# Tuning a nanobody against the toxin RelE

The target was the bacterial addiction module toxin RelE.

Target sequence: MFTVEYSKPARKALKAMPRNSAKLIFEKIEALAVDPFAANNNVRKLTQHPGYRLRVGDWRVVYLVQEEALLIAVVRIASRGDVYQ

Starting nanobody, numbered sequentially along the chain: QVQLQESGGGLVQPGGSLRLSCAASGFTFKDAMMYWVRQAPEKGLEWVSTILFKDSLKYYKDSVKGRFTVSRDNAKNTLYLQMNSLKPEDAAQYYCAKPRDPNGIILLYNDDLYYRGQGTQVTVSS

Here is the predicted structure of the unmutated complex.
Amino acid sequence: MFTVEYSKPARKALKAMPRNSAKLIFEKIEALAVDPFAANNNVRKLTQHPGYRLRVGDWRVVYLVQEEALLIAVVRIASRGDVYQ
Amino acid sequence: QVQLQESGGGLVQPGGSLRLSCAASGFTFKDAMMYWVRQAPEKGLEWVSTILFKDSLKYYKDSVKGRFTVSRDNAKNTLYLQMNSLKPEDAAQYYCAKPRDPNGIILLYNDDLYYRGQGTQVTVSS
Repeated sequence: MFTVEYSKPARKALKAMPRNSAKLIFEKIEALAVDPFAANNNVRKLTQHPGYRLRVGDWRVVYLVQEEALLIAVVRIASRGDVYQ
Repeated sequence: QVQLQESGGGLVQPGGSLRLSCAASGFTFKDAMMYWVRQAPEKGLEWVSTILFKDSLKYYKDSVKGRFTVSRDNAKNTLYLQMNSLKPEDAAQYYCAKPRDPNGIILLYNDDLYYRGQGTQVTVSS
């Protein structure tokens, strides 16, 4: 089980989005925290950058995993219009 | 004005060590995610290491894990890369970098998304 920390930018994004979107993102991140390495079609490893991108509806969540600390650091949450290919 | 100045490169033999420094100004250093990237001849930019806003949140490319250590001194606005057990494949121009958007990350394929310095050369030869 991983602990989740949110960066200041990620927390700001969650406060600014619709409540239902924020709730769904929290739920998906909590599920991710049980086993962030389990097969998940909504997760992709970033290229030439540490971490992963989780898709939640129209939202993209960028997070980093520190296995030794059992920590997930959510560093950015952005809408589909951003380019994280 | 954001300024990043790398130093500490040089010529070393395989197995040797170097410590790179990056002097930073023009932004709130302690809040920034900081990156080390490198470029070898005939190759594109390659991500090496990232350190987040906490000293304990450090990430490394697999091929340098265990040999390289990133650190920061927020009082001196300085980023460091300690490179041990250097190999010929580590020879490159090394840059420190930060996202242009304080709410963003670096994507190396898009130079518009980050600042970097002039770089410092690391040469590994027997």

All structures and mutation effects described here were computed, not measured.

## CDR3 and the target's P9 and Y84

The first step, P102D+L113S, changed the binder's CDR3 loop, and predicted binding far surpassed that of the starting design. Neither original residue had a steady contact with RelE. Afterwards, D102 just grazed the target's P9, while S113 still had no steady partner. Elsewhere, binder L57 settled against target L71 and binder N103 against target R76, while binder T50 left target P50. The polar replacements may have helped the loop sit better, but neither could be credited alone. Both were carried forward.

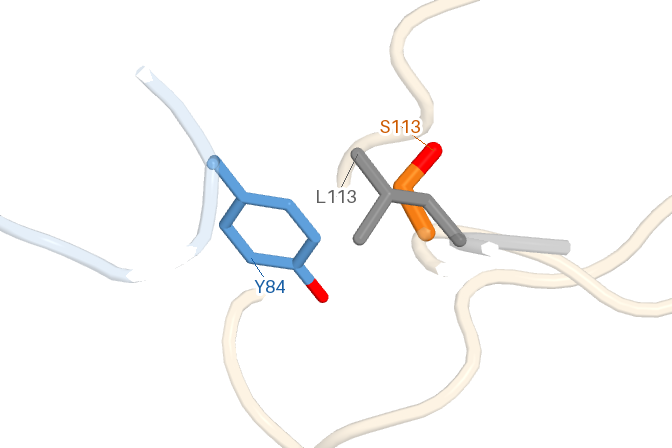
L113S near target Y84, with the old side chain in gray, the new one in orange and target residues in blue. These views use one predicted model apiece and draw its polar contacts as dashes; the discussion ignores those that don't recur across predictions.

Following S113W, the modelled complex showed severely impaired binding. The small serine had made no steady contact, yet with tryptophan the nanobody could no longer be placed reliably on RelE. There may have been too little room for a large ring.

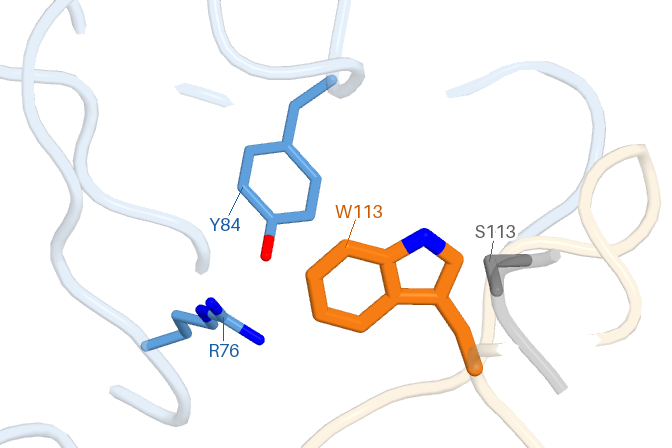
S113W, shown with target R76 and Y84.

With D101S, predicted affinity diminished versus the best design so far. The aspartate had rested against target Y84, whereas serine only brushed target P9. Some packing was gained elsewhere, but binder S56 lost its backbone hydrogen bond to target Q66, and binder N103 no longer packed against target R76. The aspartate, which stayed, may have helped to position the loop.

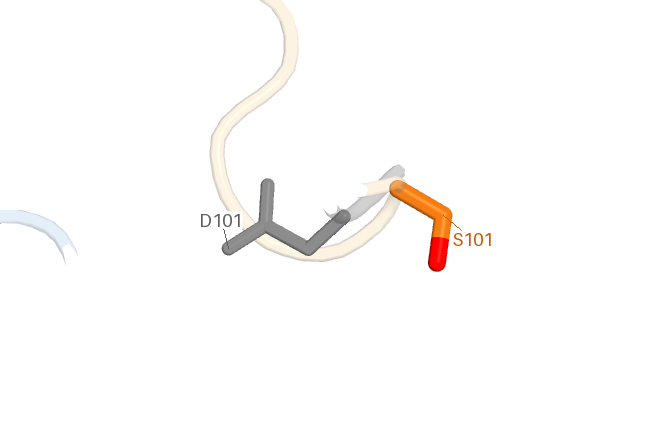
D101S, with the old binder laid onto the new pose.

## The binder's contacts around target V62, Q66 and P9

After I105N, the interface was predicted to be far less stable. The isoleucine had nestled against target H49, V62 and R76, and the asparagine variant had no dependable binding pose. An amide needs hydrogen-bond partners when it leaves water, so it was probably a poor match for this partly nonpolar patch.

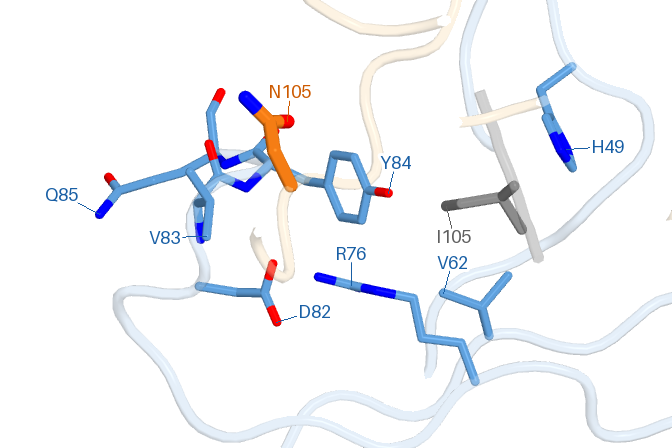
I105N laid onto the earlier design's pose, with target residues including H49, V62, R76 and Y84.

By the model's reckoning, the L57V variant, altered in CDR2, was a weaker binder than the best design so far. Leucine had reached both Q66 and L71 on the target, but the shorter valine reached only Q66. The pose shifted, and although new contacts formed around target Q48 to P50, the binder lost M33's packing against target V75, F53's against target S7, and K54's salt bridge to target E5. Leucine's reach may have helped set the angle of approach.

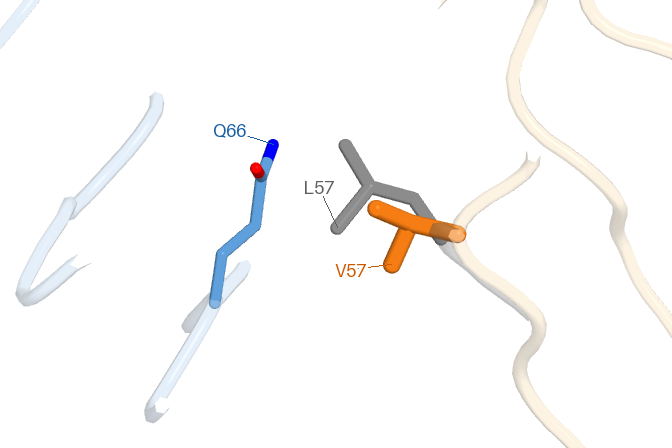
L57V beside target Q66, with the old binder laid onto the new pose.

Back in CDR3, computed binding by the D102F variant trailed that of the best design so far by a wide margin. The aspartate had only skimmed target P9, but phenylalanine left the binder's placement uncertain. So faint a contact hardly explained the drop, though a bulky hydrophobic ring might have disturbed the loop.

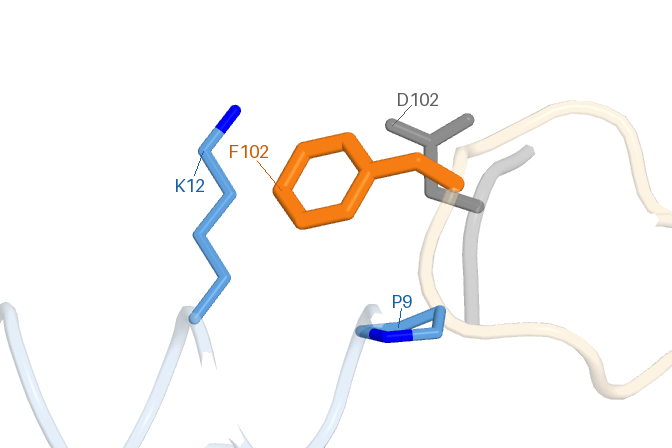
D102F, shown with target P9 and K12.

Following I105L, the complex showed sharply impaired binding in the prediction. Where isoleucine had fitted against target H49, V62 and R76, leucine gave no reliable pose. The two side chains are equal in size and similarly greasy but branch at different carbons, which suggested that this site was sensitive to shape as well as polarity.

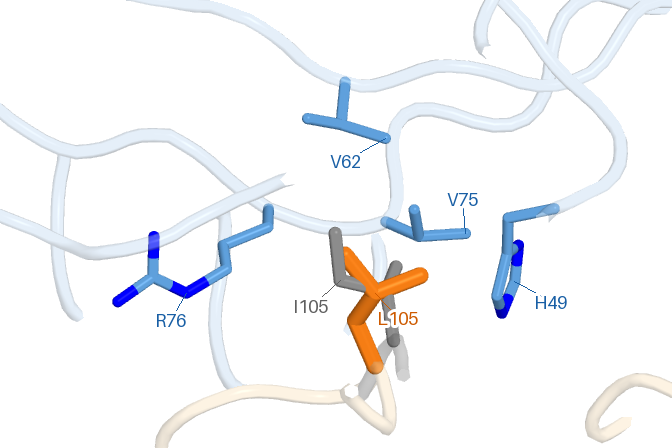
I105L, shown with target H49, V62, V75 and R76.

D102T left expected affinity below that of the best design so far. Threonine gave up the light touch on target P9, and despite some new contacts elsewhere, binder F53 and N103 lost their packing against target S7 and R76, respectively. With both threonine and phenylalanine falling short, aspartate's charge or its influence on loop shape seemed the likeliest advantage.

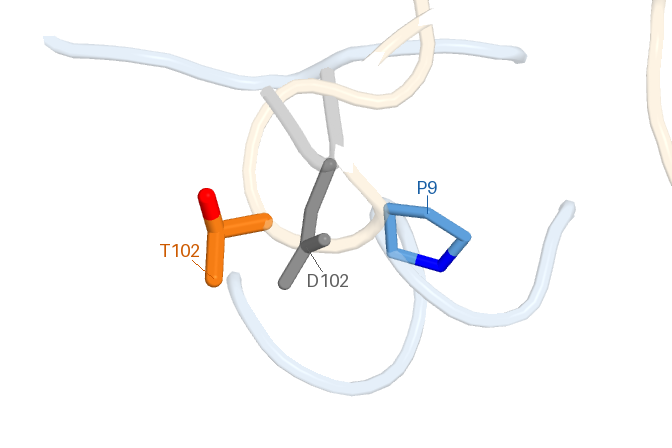
D102T, shown with target P9.

The modelled interface after I105G was much less stable. Glycine has no side chain to lay against target H49, V62 and R76, and it held no steady contact. The pose moved, costing binder S56 its backbone hydrogen bond to target Q66 and binder Y59 its packing against target V65. Taken with the asparagine and leucine results, this pointed to I105 as a closely fitted anchor.

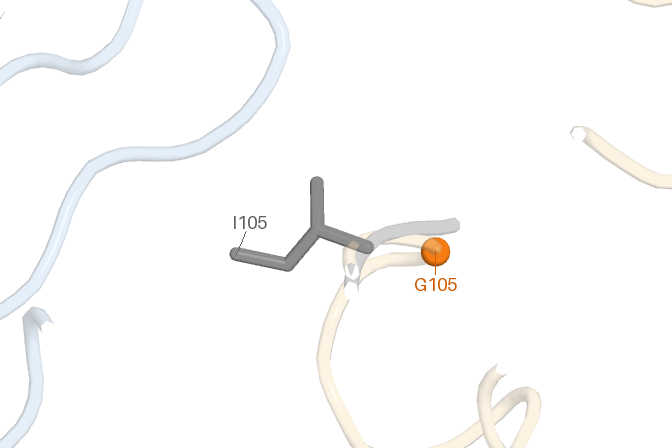
I105G, with the old binder laid onto the new pose.

## The target's loop residues H49 and Y84

The model judged Y35A+K58A a far weaker binder than the best design so far. In CDR1, Y35 had both pressed against target H49 and hydrogen-bonded to it, while K58 in CDR2 had only grazed target Q66. The double mutant found no convincing pose. Losing the tyrosine's ring and hydroxyl was the likelier cause, but this step did not separate the two mutations.

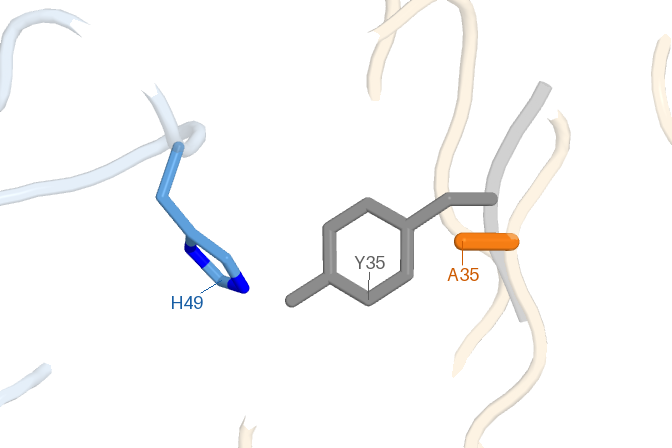
Y35A, shown with target H49.

Predicted binding by the L107I+N110Q variant fell far behind that of the best design so far. Binder L107 had packed against target Y84, whereas isoleucine merely brushed target R76, V83 and Y84. Binder N110 had lightly touched the latter two, and glutamine kept no steady contact. New packing, including binder Y109 against target V83, did not compensate. A looser fit around Y84 was a possible reason, with either mutation or both responsible.

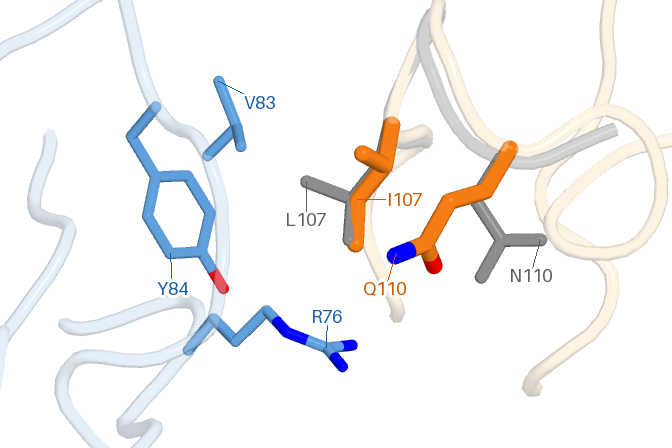
L107I+N110Q near target R76, V83 and Y84, with the old binder laid onto the new pose.

## CDR2 against the target's strands

Following F53Y, the modelled complex showed improved binding. Phenylalanine had rested on target S7. Tyrosine kept that contact and also packed against target E5 and hydrogen-bonded to it, so adding a donor to the ring plausibly suited this polar spot. Elsewhere, binder D101 formed a salt bridge with target R76 and binder T50 returned to target P50, while the packing gained by binder L57 and N103 in the first step disappeared. F53Y joined P102D+L113S in the best design so far.

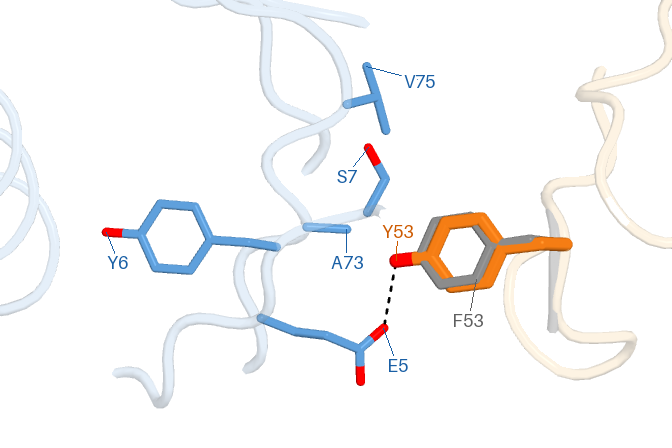
F53Y, shown with target E5, Y6, S7, A73 and V75.

With L52V, computed affinity dropped relative to that new best design. Leucine had sat against target L64, a natural hydrophobic pairing, and the shorter valine scarcely reached it. Next door, binder Y53 lost both its hydrogen bond and its packing with target E5, suggesting that L52 also helped hold its neighbor in place.

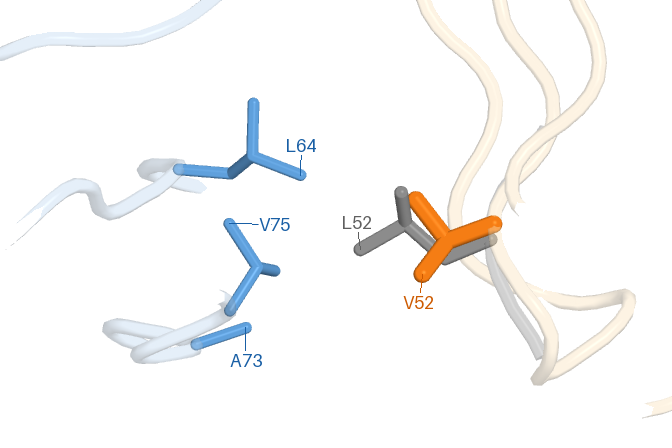
L52V, shown with target L64, A73 and V75.

## CDR3 beside the target's H49

After I106V, the interface was predicted to be more stable. Both side chains made only glancing contact with target H49. Binder D101 exchanged its salt bridge to target R76 for packing against target Y84, and binder L108 came away from target Q48. These changes offered no clear explanation for the gain. V106 was carried forward.

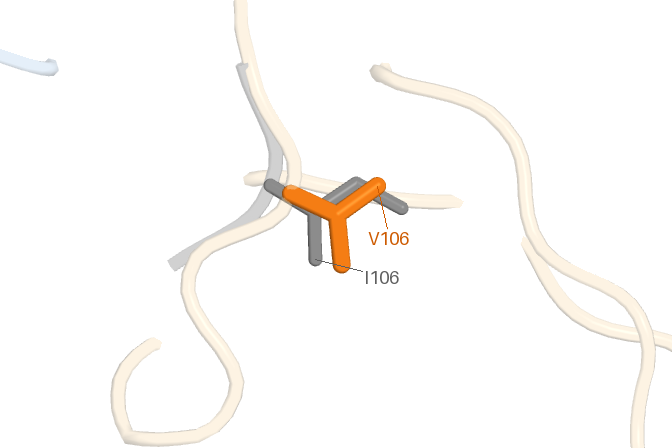
I106V in the binder's CDR3.

## Around the target's E5 and S7

By the model's reckoning, Y53W+K54R was about as good a binder as the best design so far. Tryptophan preserved the hydrogen bond to target E5 and the packing against E5 and S7, and spread onto target Y6, A73 and V75. Arginine maintained lysine's salt bridge to E5. The broader footprint brought the pair no clear benefit, so the binder kept Y53 and K54.

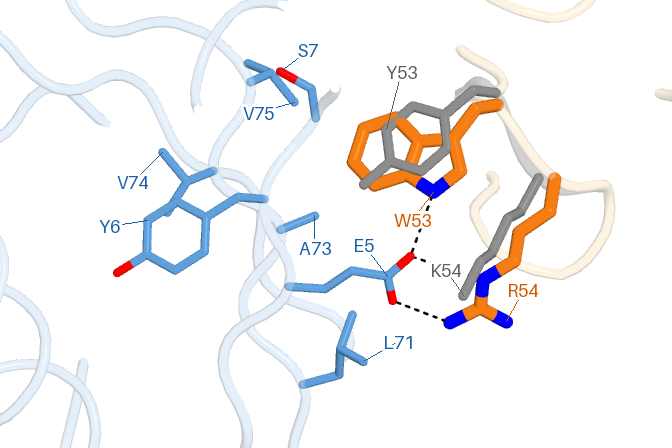
Y53W+K54R, shown with target residues including E5, Y6, S7, A73 and V75.

Predicted binding by the Y53L variant trailed that of the best design so far. Leucine, with neither a ring nor a side-chain donor, lost tyrosine's hold on target E5 and S7. Binder D101 and S113 also slipped off target Y84, which S113 had by then come to rest against. Binder K30 no longer sat near the like-charged target K8, but any relief was apparently too small to compensate. Y53 stayed.

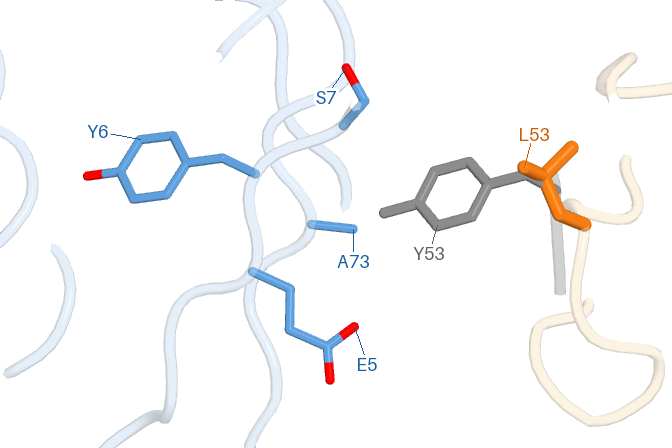
Y53L, shown with target E5, Y6, S7 and A73.

## The whole interface

The best design overall was F53Y+P102D+I106V+L113S. It had a confidently modelled interface and was predicted to bind far better than the start.

Final sequence: QVQLQESGGGLVQPGGSLRLSCAASGFTFKDAMMYWVRQAPEKGLEWVSTILYKDSLKYYKDSVKGRFTVSRDNAKNTLYLQMNSLKPEDAAQYYCAKPRDDNGIVLLYNDDSYYRGQGTQVTVSS

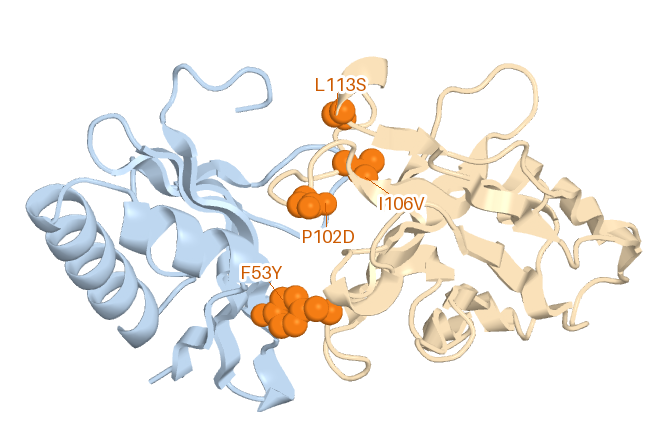
The final complex, with RelE in pale blue, the binder in pale orange and the side chains that differ from the start as orange spheres.

Around RelE's H49 and V62, the predictions favored isoleucine at binder position 105, where every replacement tried was very costly. They also supported keeping binder Y35 against H49 and leucine at binder position 107, although each was changed only as part of a pair. The final model included further contacts that no mutation tested: binder W47 against target Q48 to P50, binder N103 at target P9 and R76, and a salt bridge from binder D31 to target K8.

Along the target's strands, the predictions favored leucine over valine at binder positions 52 and 57, and an aromatic residue able to hydrogen-bond to target E5 at position 53. Tyrosine with a positively charged lysine at 54 served about as well as tryptophan with arginine.

In the rest of CDR3, they favored aspartates at 101 and 102, valine at 106 and serine at 113, even where direct contact was slight. The changes they most clearly argued against were bulky aromatics at 102 or 113, shortening the CDR2 leucines, and treating leucine and isoleucine as interchangeable.